# Mutating an antibody Fv against an ABM domain-containing protein

The target was an ABM domain-containing protein from Bacillota: MAIRKEKFTMIKVAAQNNIKADKIDEFIAIAKNLVAETRKYDAGCVRYELLQDVKNPQLLTMLEEWDDQEALNNHLLSQHFKDAMATFAGYLEKPGEINLYKTLA

The starting Fv, numbered sequentially along each chain, was: VH: EVQLVQSGAEVKKPGASVKVSCKASGYTFTRYIIHWVRQAPGQGLEWIGGILPQRGDTIYRRKFQGRVTMTADTSTSTVYMELSSLRSEDTAVYYCARLTGIKLAYWGQGTLVTVSS VL: DVQVTQSPSSLSASVGDRVTITCRSSQSPQNPYENNGVSWYLHKPGKAPQLLIYETSNRASGVPDRFSGSGSGTDFTLTISSLQPEDFATYYCMQFDYADTTFGQGTKVEIK

Here is the predicted structure of the unmutated complex.
């Protein structure tokens, strides 16, 4: 099977957040709305999933796939992203960790 | 064939407003931010701001905040940039553009706006 | 606001010369979703700007291989290995951060 070159332009994102123990439910509620708005409105969004670490309930990760960098940059401009980030600022124990990946296989 | 076609030249007096249109074709209009950039005579390129047409999200350069408004009409695939309280320093060629594509950028043909008394 | 400064502001050169233009930003992009580097544009009077290089070092479609880009952080370079008659123009670097876009002041390359 031929490997499609367009898959090497996709951007994969893992946005990891350490959430204050007493803010987990609030974070999840806001993050679920962010997921719904992103899937609905953000062109080029291939995947947008909220994950919780099975051993550490305070570790919440947004797992994302975007067609290209421009799709991701447009997401960051959206009001639903900005609103979520403003709310999340009070819920974090430490700054979030954002990692970007390209697909190699 | 991606095309950005702008409205024609304008002559305005100081204190007036101007509204320049940019009609897009050849791609999914709502997917890409449209930027506005100008060039005054003898000057370099100056970014004004941008709009994401899907929901009208905007970002403006601080210098222009309060004087610039960008809107989009998805039914006609057209973006508008309105600049108010015009001064002679606003005389420039105004471009709309898609600047953030991975391999490609597309520019409109430019719209000359002349501000003179 | 981020400031982007090109050096030199102008230069005179002959066909066949190697030309190097530098671009320095006052701040590297703050966006942790990383969109590294700068783009380079060629601009001639009466024409729309033409993209030469994107993401620091990638040539845009149809751009000859005499154009190359390099750099990282806040410092970037455009090199034209052998200047051709059609290359006399003004060159701009462009950096963006969260869609906020900043052009350098331009470098005019003139025939000697």
């Amino acid at each position: 099977m031929a490997i499609r070159k367009e898959k090497f332009t996709m951007i994969k994102v893992a946005a990891q957040n350490n959430i204050k123990a007493d803010k987990i439910d609030e974070f999840i509620a806001i993050a679920k709305n962010l997921v719904a708005e992103t899937r609905k409105y953000d062109a080029g969004c291939v995947r947008y999933e909220l994950l919780q670490d099975v051993k550490n309930p305070q570790l919440l990760t947004m797992l994302e796939e975007w067609d290209d960098q421009e799709a991701l940059n447009n997401h960051l401009l959206s009001q639903h992203f900005k609103d979520a980030m403003a709310t999340f600022a009070g819920y974090l124990e430490k700054p979030g960790e954002i990692n970007l990946y390209k697909t190699l296989a | 064939e991606v095309q950005l076609v702008q409205s024609g030249a304008e002559v305005k007096k100081p204190g007036a407003s101007v509204k320049v249109s940019c009609k897009a074709s050849g791609y999914t209009f709502t997917r890409y931010i449209i930027h506005w950039v100008r060039q005054a005579p003898g000057q370099g390129l100056e970014w004004i701001g941008g709009i994401l047409p899907q929901r009208g999200d905007t970002i403006y350069r601080r210098k222009f905040q309060g004087r610039v408004t960008m809107t989009a009409d998805t039914s006609t695939s057209t973006v508008y940039m309105e600049l108010s309280s015009l001064r002679s320093e606003d005389t420039a060629v105004y471009y709309c553009a898609r600047l953030t594509g991975i391999k490609l950028a597309y520019w409109g043909q430019g719209t000359l706006v002349t501000v003179s008394s | 606001d981020v400031q982007v400064t090109q050096s030199p502001s102008s230069l005179s050169a002959s066909v066949g010369d190697r030309v190097t233009i530098t671009c320095r930003s006052s701040q590297s992009p703050q966006n942790p979703y990383e969109n590294n580097g700068v783009s380079w544009y060629l601009h001639k009077p009466g024409k729309a700007p033409q993209l030469l290089i994107y993401e620091t070092s990638n040539r845009a479609s149809g751009v000859p291989d005499r154009f190359s880009g390099s750099g990282s952080g806040t410092d970037f370079t455009l090199t034209i290995s052998s200047l051709q008659p059609e290359d006399f123009a003004t060159y701009y670097c462009m950096q963006f951060d969260y869609a906020d876009t900043t052009f350098g002041q331009g470098t005019k390359v003139e025939i000697k």

All structures and binding changes came from computational predictions of the interface, and none was measured.

## H:R55F + H:D57S

Introducing H:R55F + H:D57S into the binder greatly lowered its predicted affinity. (H: and L: mark the binder's heavy and light chains; unprefixed residues are the target's.) In CDR-H2, H:R55 had formed a salt bridge with E37, leaned on Y41 and hydrogen-bonded to H80, while H:D57 had touched S78 and bonded to the Q79 backbone. The mutant could not be placed reliably, but phenylalanine cannot supply arginine's polar interactions. The start remained the running best.

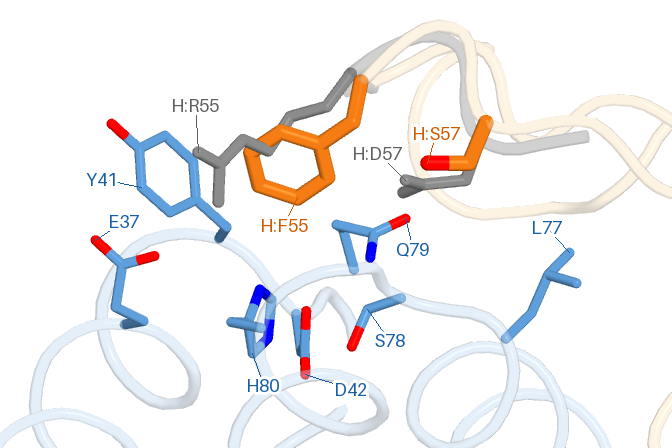
H:R55F + H:D57S overlaid on the earlier pose near E37, Y41, Q79 and H80, with old side chains gray, new ones orange and target residues blue. Each close-up shows one of several predicted models, with close polar atoms joined by dashes; a bond that most other predictions lack is treated as absent in the text.

## H:Y32R + H:L52R

The H:Y32R + H:L52R mutations were predicted to leave the Fv far less able to bind, and were dropped. H:Y32 in CDR-H1 had rested on E70, and H:L52 in CDR-H2 on N74, a helical turn away. The new pose was uncertain; two long, charged side chains may have been hard to accommodate there.

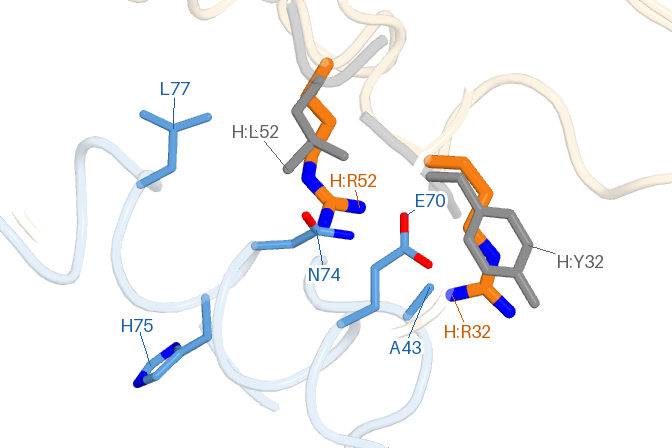
H:Y32R + H:L52R overlaid on the earlier pose near E70, N74 and L77.

## H:I33F + H:T100L

Swapped into the running best, H:I33F + H:T100L impaired modelled binding and was discarded. H:I33 had packed against L77, and H:T100 in CDR-H3 had hydrogen-bonded to E70. No dependable structure emerged, so crowding by the ring and loss of threonine's hydroxyl were only possible causes.

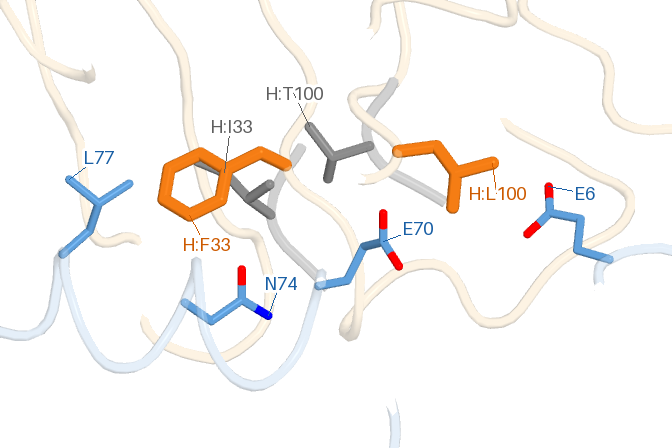
H:I33F + H:T100L with E70, N74 and L77.

## H:L52Y + L:Y33H

For the H:L52Y + L:Y33H mutant, computed binding strength shrank sharply. H:L52 had touched N74, while L:Y33 in CDR-L1 had nestled among V13, L72, L76, F81 and I98. The smaller, more polar histidine probably suited that hydrophobic cluster poorly, although the pose was unresolved and either mutation could have been responsible. Neither was kept.

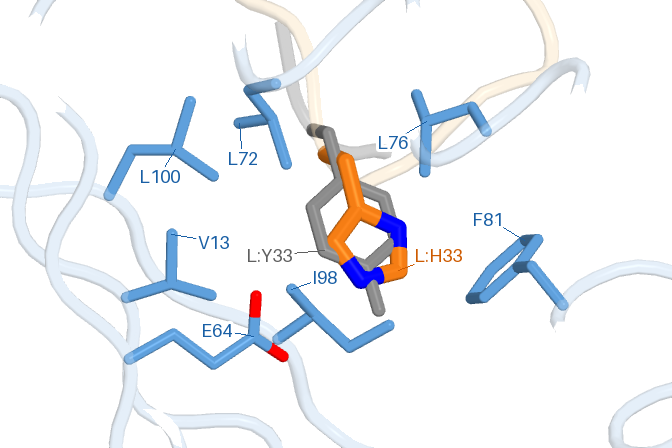
L:Y33H among V13, L72, L76, F81 and I98.

## H:Y32V + L:Y98K

Introducing H:Y32V + L:Y98K lowered predicted affinity steeply, so the start stayed in place. The mutations removed the rings lying against E70 and, from CDR-L3, against L76. A lysine charge beside the nonpolar L76 was plausibly costly, but there was no trustworthy pose to confirm it.

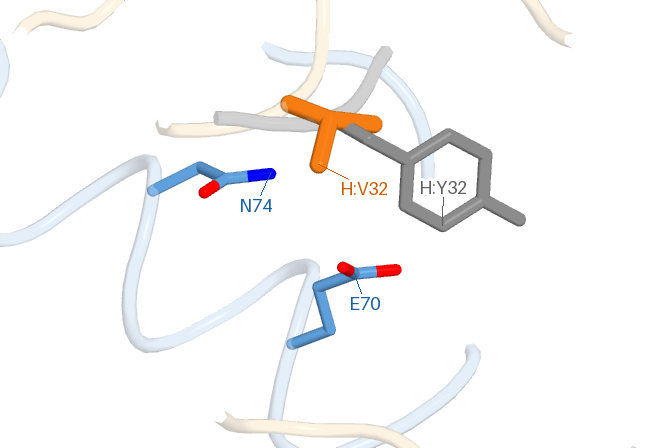
H:Y32V beside E70 and N74.

## L:P32D

L:P32D was expected to leave the Fv less able to bind, and was rejected. This CDR-L1 proline had sat against the target's I98. The new contacts were uncertain, but a carboxylate was probably a poor partner for that hydrocarbon side chain.

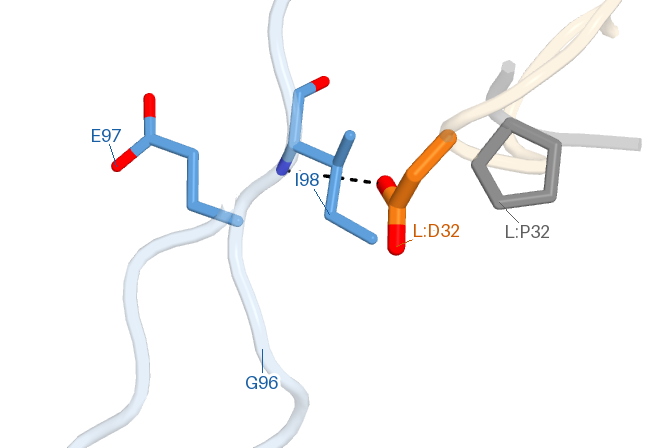
L:P32D beside G96, E97 and I98.

## L:P32F + L:N35S

Placed in the running best, L:P32F + L:N35S weakened predicted binding and was set aside. L:P32 had contacted I98, whereas L:N35 had only grazed Q69. Phenylalanine may have been too bulky, though without a reliable pose or a single mutant the cause stayed open.

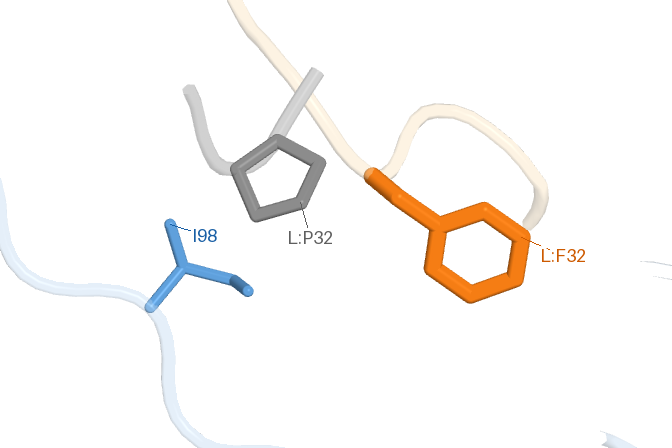
L:P32F overlaid on the earlier pose beside the target's I98.

## L:E34L + L:Y98I

For the L:E34L + L:Y98I mutant, predicted binding strength grew greatly, making it the running best. Where L:Y98 had met L76, L:I98 packed against N73, L76 and L77, suggesting that a compact, branched side chain fitted this helix face better. L:L34 only brushed the target, as the glutamate had, though removing a charge may also have helped. Elsewhere, H:Q54 gained a hydrogen bond to the Y41 backbone, and the H:T58 backbone gained one to K82.

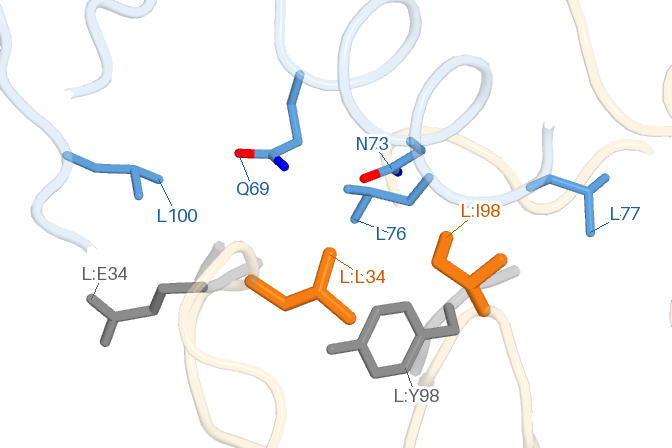
L:E34L + L:Y98I with Q69, N73, L76 and L77.

## H:T58S

Introducing H:T58S kept predicted affinity about the same, and threonine was retained. Both residues hydrogen-bonded to K82 through their own backbone, which probably explained why losing a methyl group mattered little.

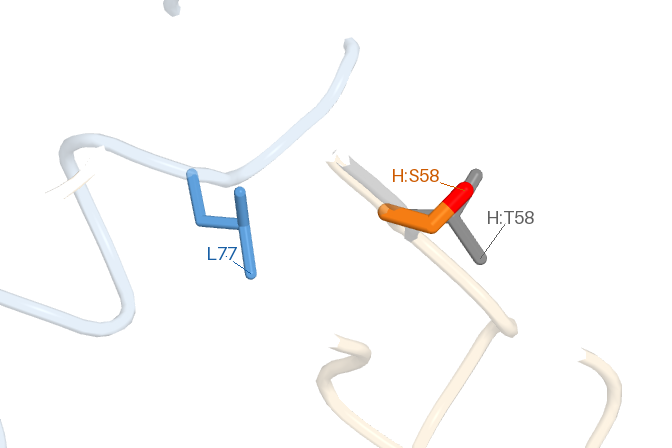
H:T58S with L77.

## H:Y32R + L:I98L

The H:Y32R + L:I98L pair was predicted to leave the Fv less able to bind, and was not adopted. H:R32 kept the contact with E70 and added a salt bridge, but L:L98 held only L76, giving up N73 and L77. The new charge pair apparently could not offset the losses, which included hydrogen bonds to Y41 and Q69.

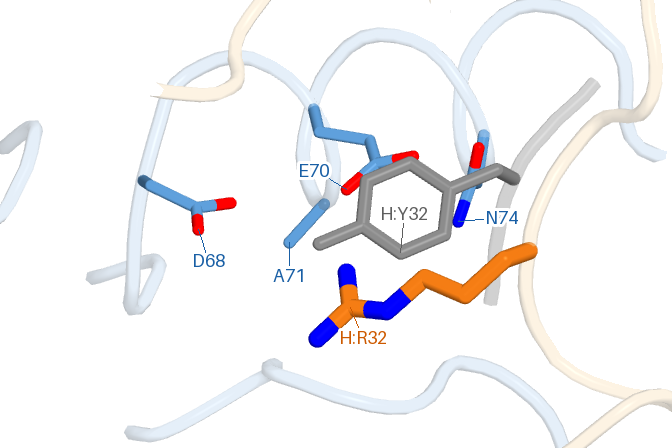
H:Y32R near D68, E70 and N74.

## H:D57E + L:I98T

Swapped into the running best, H:D57E + L:I98T severely impaired computed binding and was discarded. H:E57 still bonded to the Q79 backbone but left L77, and L:T98 made no lasting contact. Threonine branches like isoleucine but is smaller and polar, so lost hydrophobic packing around L76 and L77 was a likely cause.

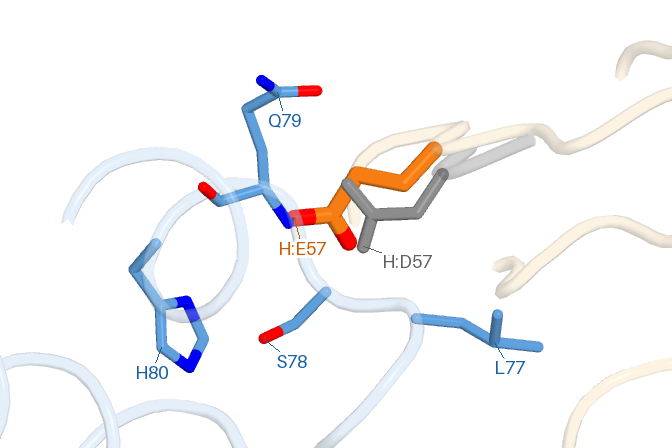
H:D57E beside L77, S78 and Q79.

## H:D57L + H:T100N

For the H:D57L + H:T100N mutant, modelled binding strength shrank, leaving the running best unchanged. H:L57 still touched L77 but could not hydrogen-bond to the Q79 backbone, and H:N100 lost threonine's packing on E70. Neighbouring bonds to H80 and K82 also vanished, suggesting a loosened CDR-H2.

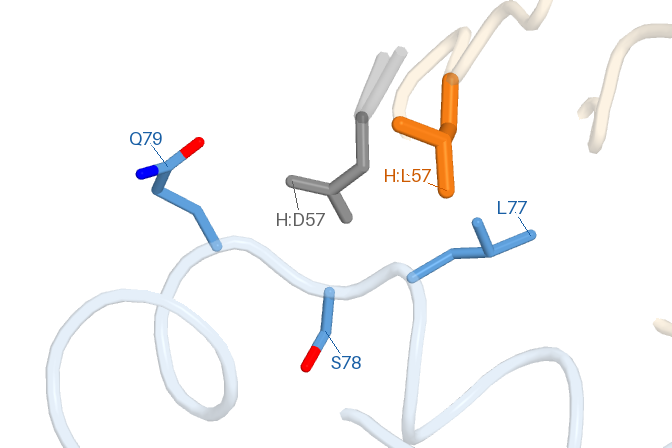
H:D57L beside L77, S78 and Q79.

## H:Y32A + L:F96Q

Introducing H:Y32A + L:F96Q lowered expected affinity, and neither mutation was kept. Alanine only skimmed E70, where tyrosine had packed, and L:Q96 lost the light touch of phenylalanine on N73. L:I98 also slipped off L77. Thinner coverage of this helix probably outweighed the polar contacts gained elsewhere.

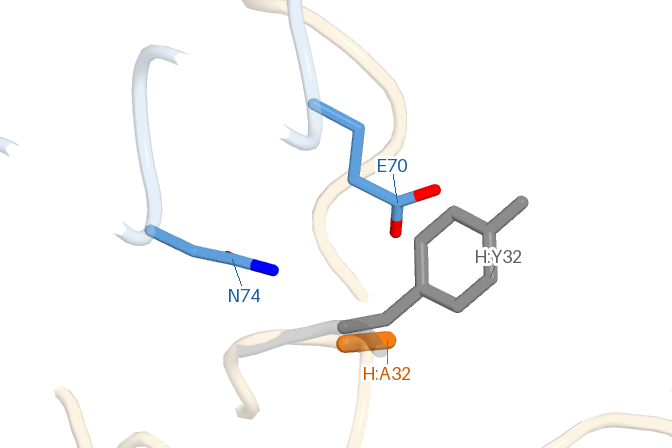
H:Y32A beside E70 and N74.

## H:Q54N + H:D57N

The H:Q54N + H:D57N mutations were computed to leave the Fv less able to bind, and were dropped. The shorter H:N54 lost the hydrogen bond to the Y41 backbone, while H:N57 kept L77 but lost S78 and Q79. Even conservative changes can evidently upset bonds that depend on exact reach and chemistry.

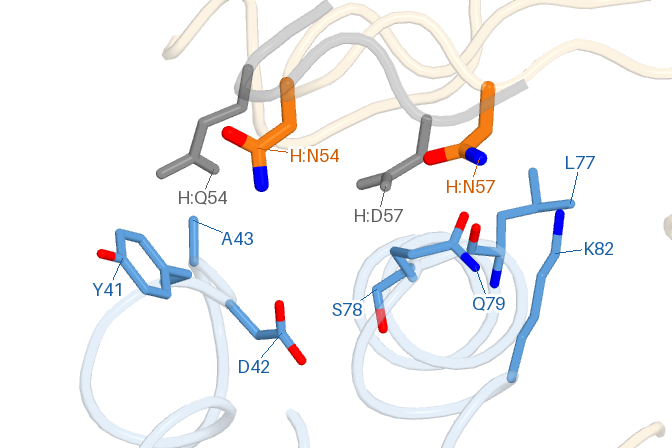
H:Q54N + H:D57N with Y41, L77, S78 and Q79.

## L:P32L

Swapped into the running best, L:P32L boosted predicted binding and was carried forward. Like proline, leucine lay against the target's I98, perhaps fitting it better than a charged aspartate or a broad aromatic ring could. H:I33 and the H:G101 backbone gained contacts with N73, while hydrogen bonds to Y41, Q69 and H80 disappeared, so the contacts alone did not fully explain the gain.

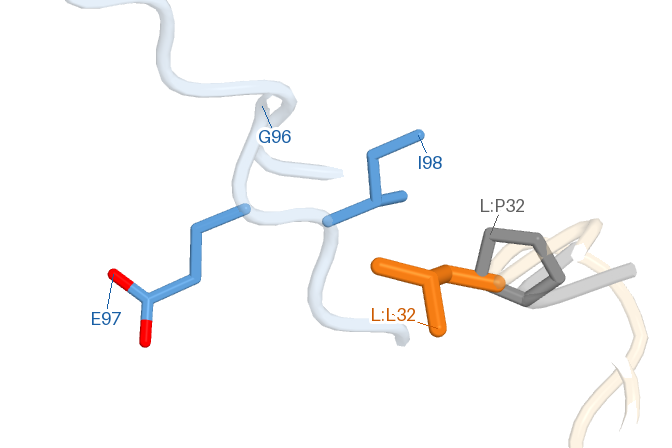
L:P32L beside G96, E97 and I98.

## H:G101Y + H:K103S

For the H:G101Y + H:K103S mutant, computed binding strength grew, and it became the running best. In CDR-H3, H:Y101 preserved glycine's backbone hydrogen bonds to E70 and N73 and added packing on I3, K7 and Q69. H:S103 brushed I3, where lysine had made no stable contact. H:Y106 and L:Y54 also gained contacts with A2 and I3, respectively. The pair probably helped by extending the interface over the target's N-terminal segment.

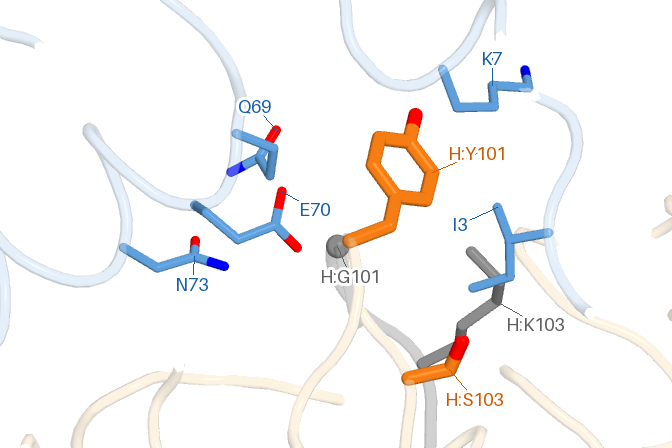
H:G101Y + H:K103S with I3, K7, Q69, E70 and N73.

## H:L52Q

Introducing H:L52Q left predicted affinity roughly unchanged, so leucine stayed. Glutamine still packed on N74 and added a hydrogen bond to it, while H:R55 gained a salt bridge with D42. However, H:Q54 and H:D57 lost their bonds to the target backbone, and the changes seemingly cancelled.

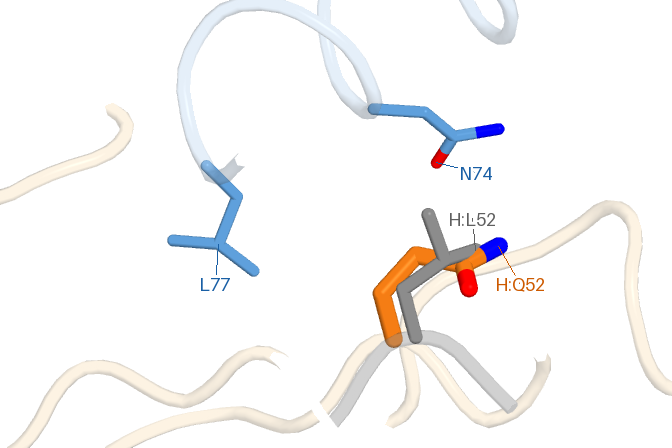
H:L52Q beside N74 and L77.

## H:L99D + L:E55K

The H:L99D + L:E55K pair was predicted to leave the Fv much less able to bind, and was rejected. H:D99 traded packing on N73 for a hydrogen bond and brought its negative charge close to E70. In CDR-L2, L:K55 lost the salt bridge that glutamate had made with K7. Mismatched charges at either site could have explained the drop.

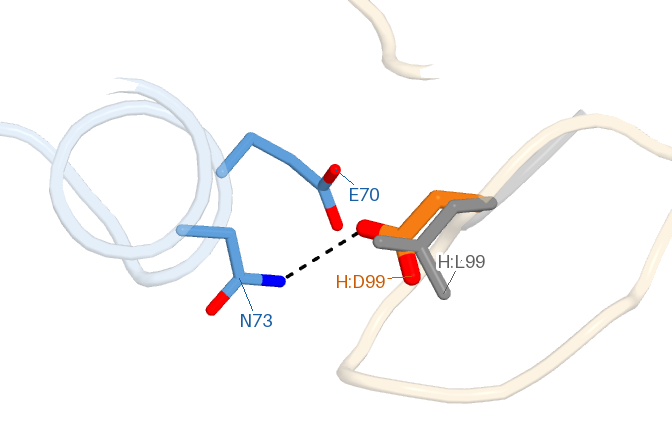
H:L99D beside E70 and N73.

## The final design

The overall best carried H:G101Y + H:K103S + L:P32L + L:E34L + L:Y98I. Its interface was confidently modelled, and its predicted binding was far better than that of the start.

Its sequence was: VH: EVQLVQSGAEVKKPGASVKVSCKASGYTFTRYIIHWVRQAPGQGLEWIGGILPQRGDTIYRRKFQGRVTMTADTSTSTVYMELSSLRSEDTAVYYCARLTYISLAYWGQGTLVTVSS VL: DVQVTQSPSSLSASVGDRVTITCRSSQSPQNLYLNNGVSWYLHKPGKAPQLLIYETSNRASGVPDRFSGSGSGTDFTLTISSLQPEDFATYYCMQFDIADTTFGQGTKVEIK

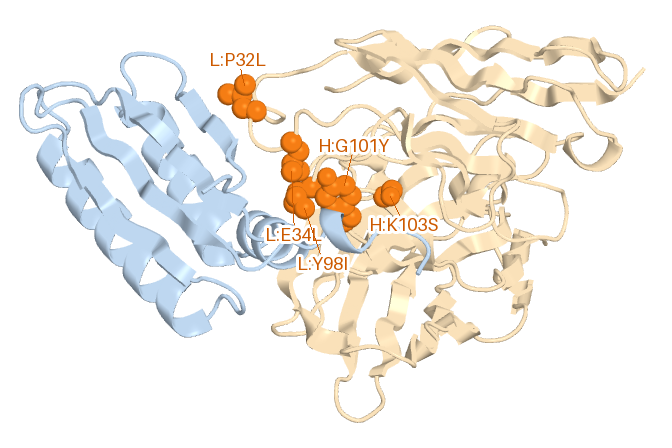
The whole final complex, with the target pale blue, the binder pale orange and side chains that differ from the start as orange spheres.

## What the target wants from a binder

The predictions favored hydrophobic coverage of the target's helical surface around N73, L76 and L77, supplied by aliphatic side chains at L:I98, L:L34, H:I33 and H:I59. Beside these, they favored leucine at L:32 against the target's I98, and retained the L:Y33 ring among L72, L76, F81 and I98. Tyrosine at H:101, paired with serine at H:103, extended the packing to I3 and K7.

The favored polar contacts included acidic L:E55 opposite K7, basic H:R31 opposite D68, and H:Q54 and H:D57 reaching the target backbone. Every mutant that replaced H:D57 or the H:Y32 ring on E70 fared worse, although each also carried another mutation. Serine at H:58 and glutamine at H:52 were tolerated.

The predictions argued against placing charges beside I98 or L76, an acid near E70 or a base near K7, and against trading established packing for an extra hydrogen bond or salt bridge.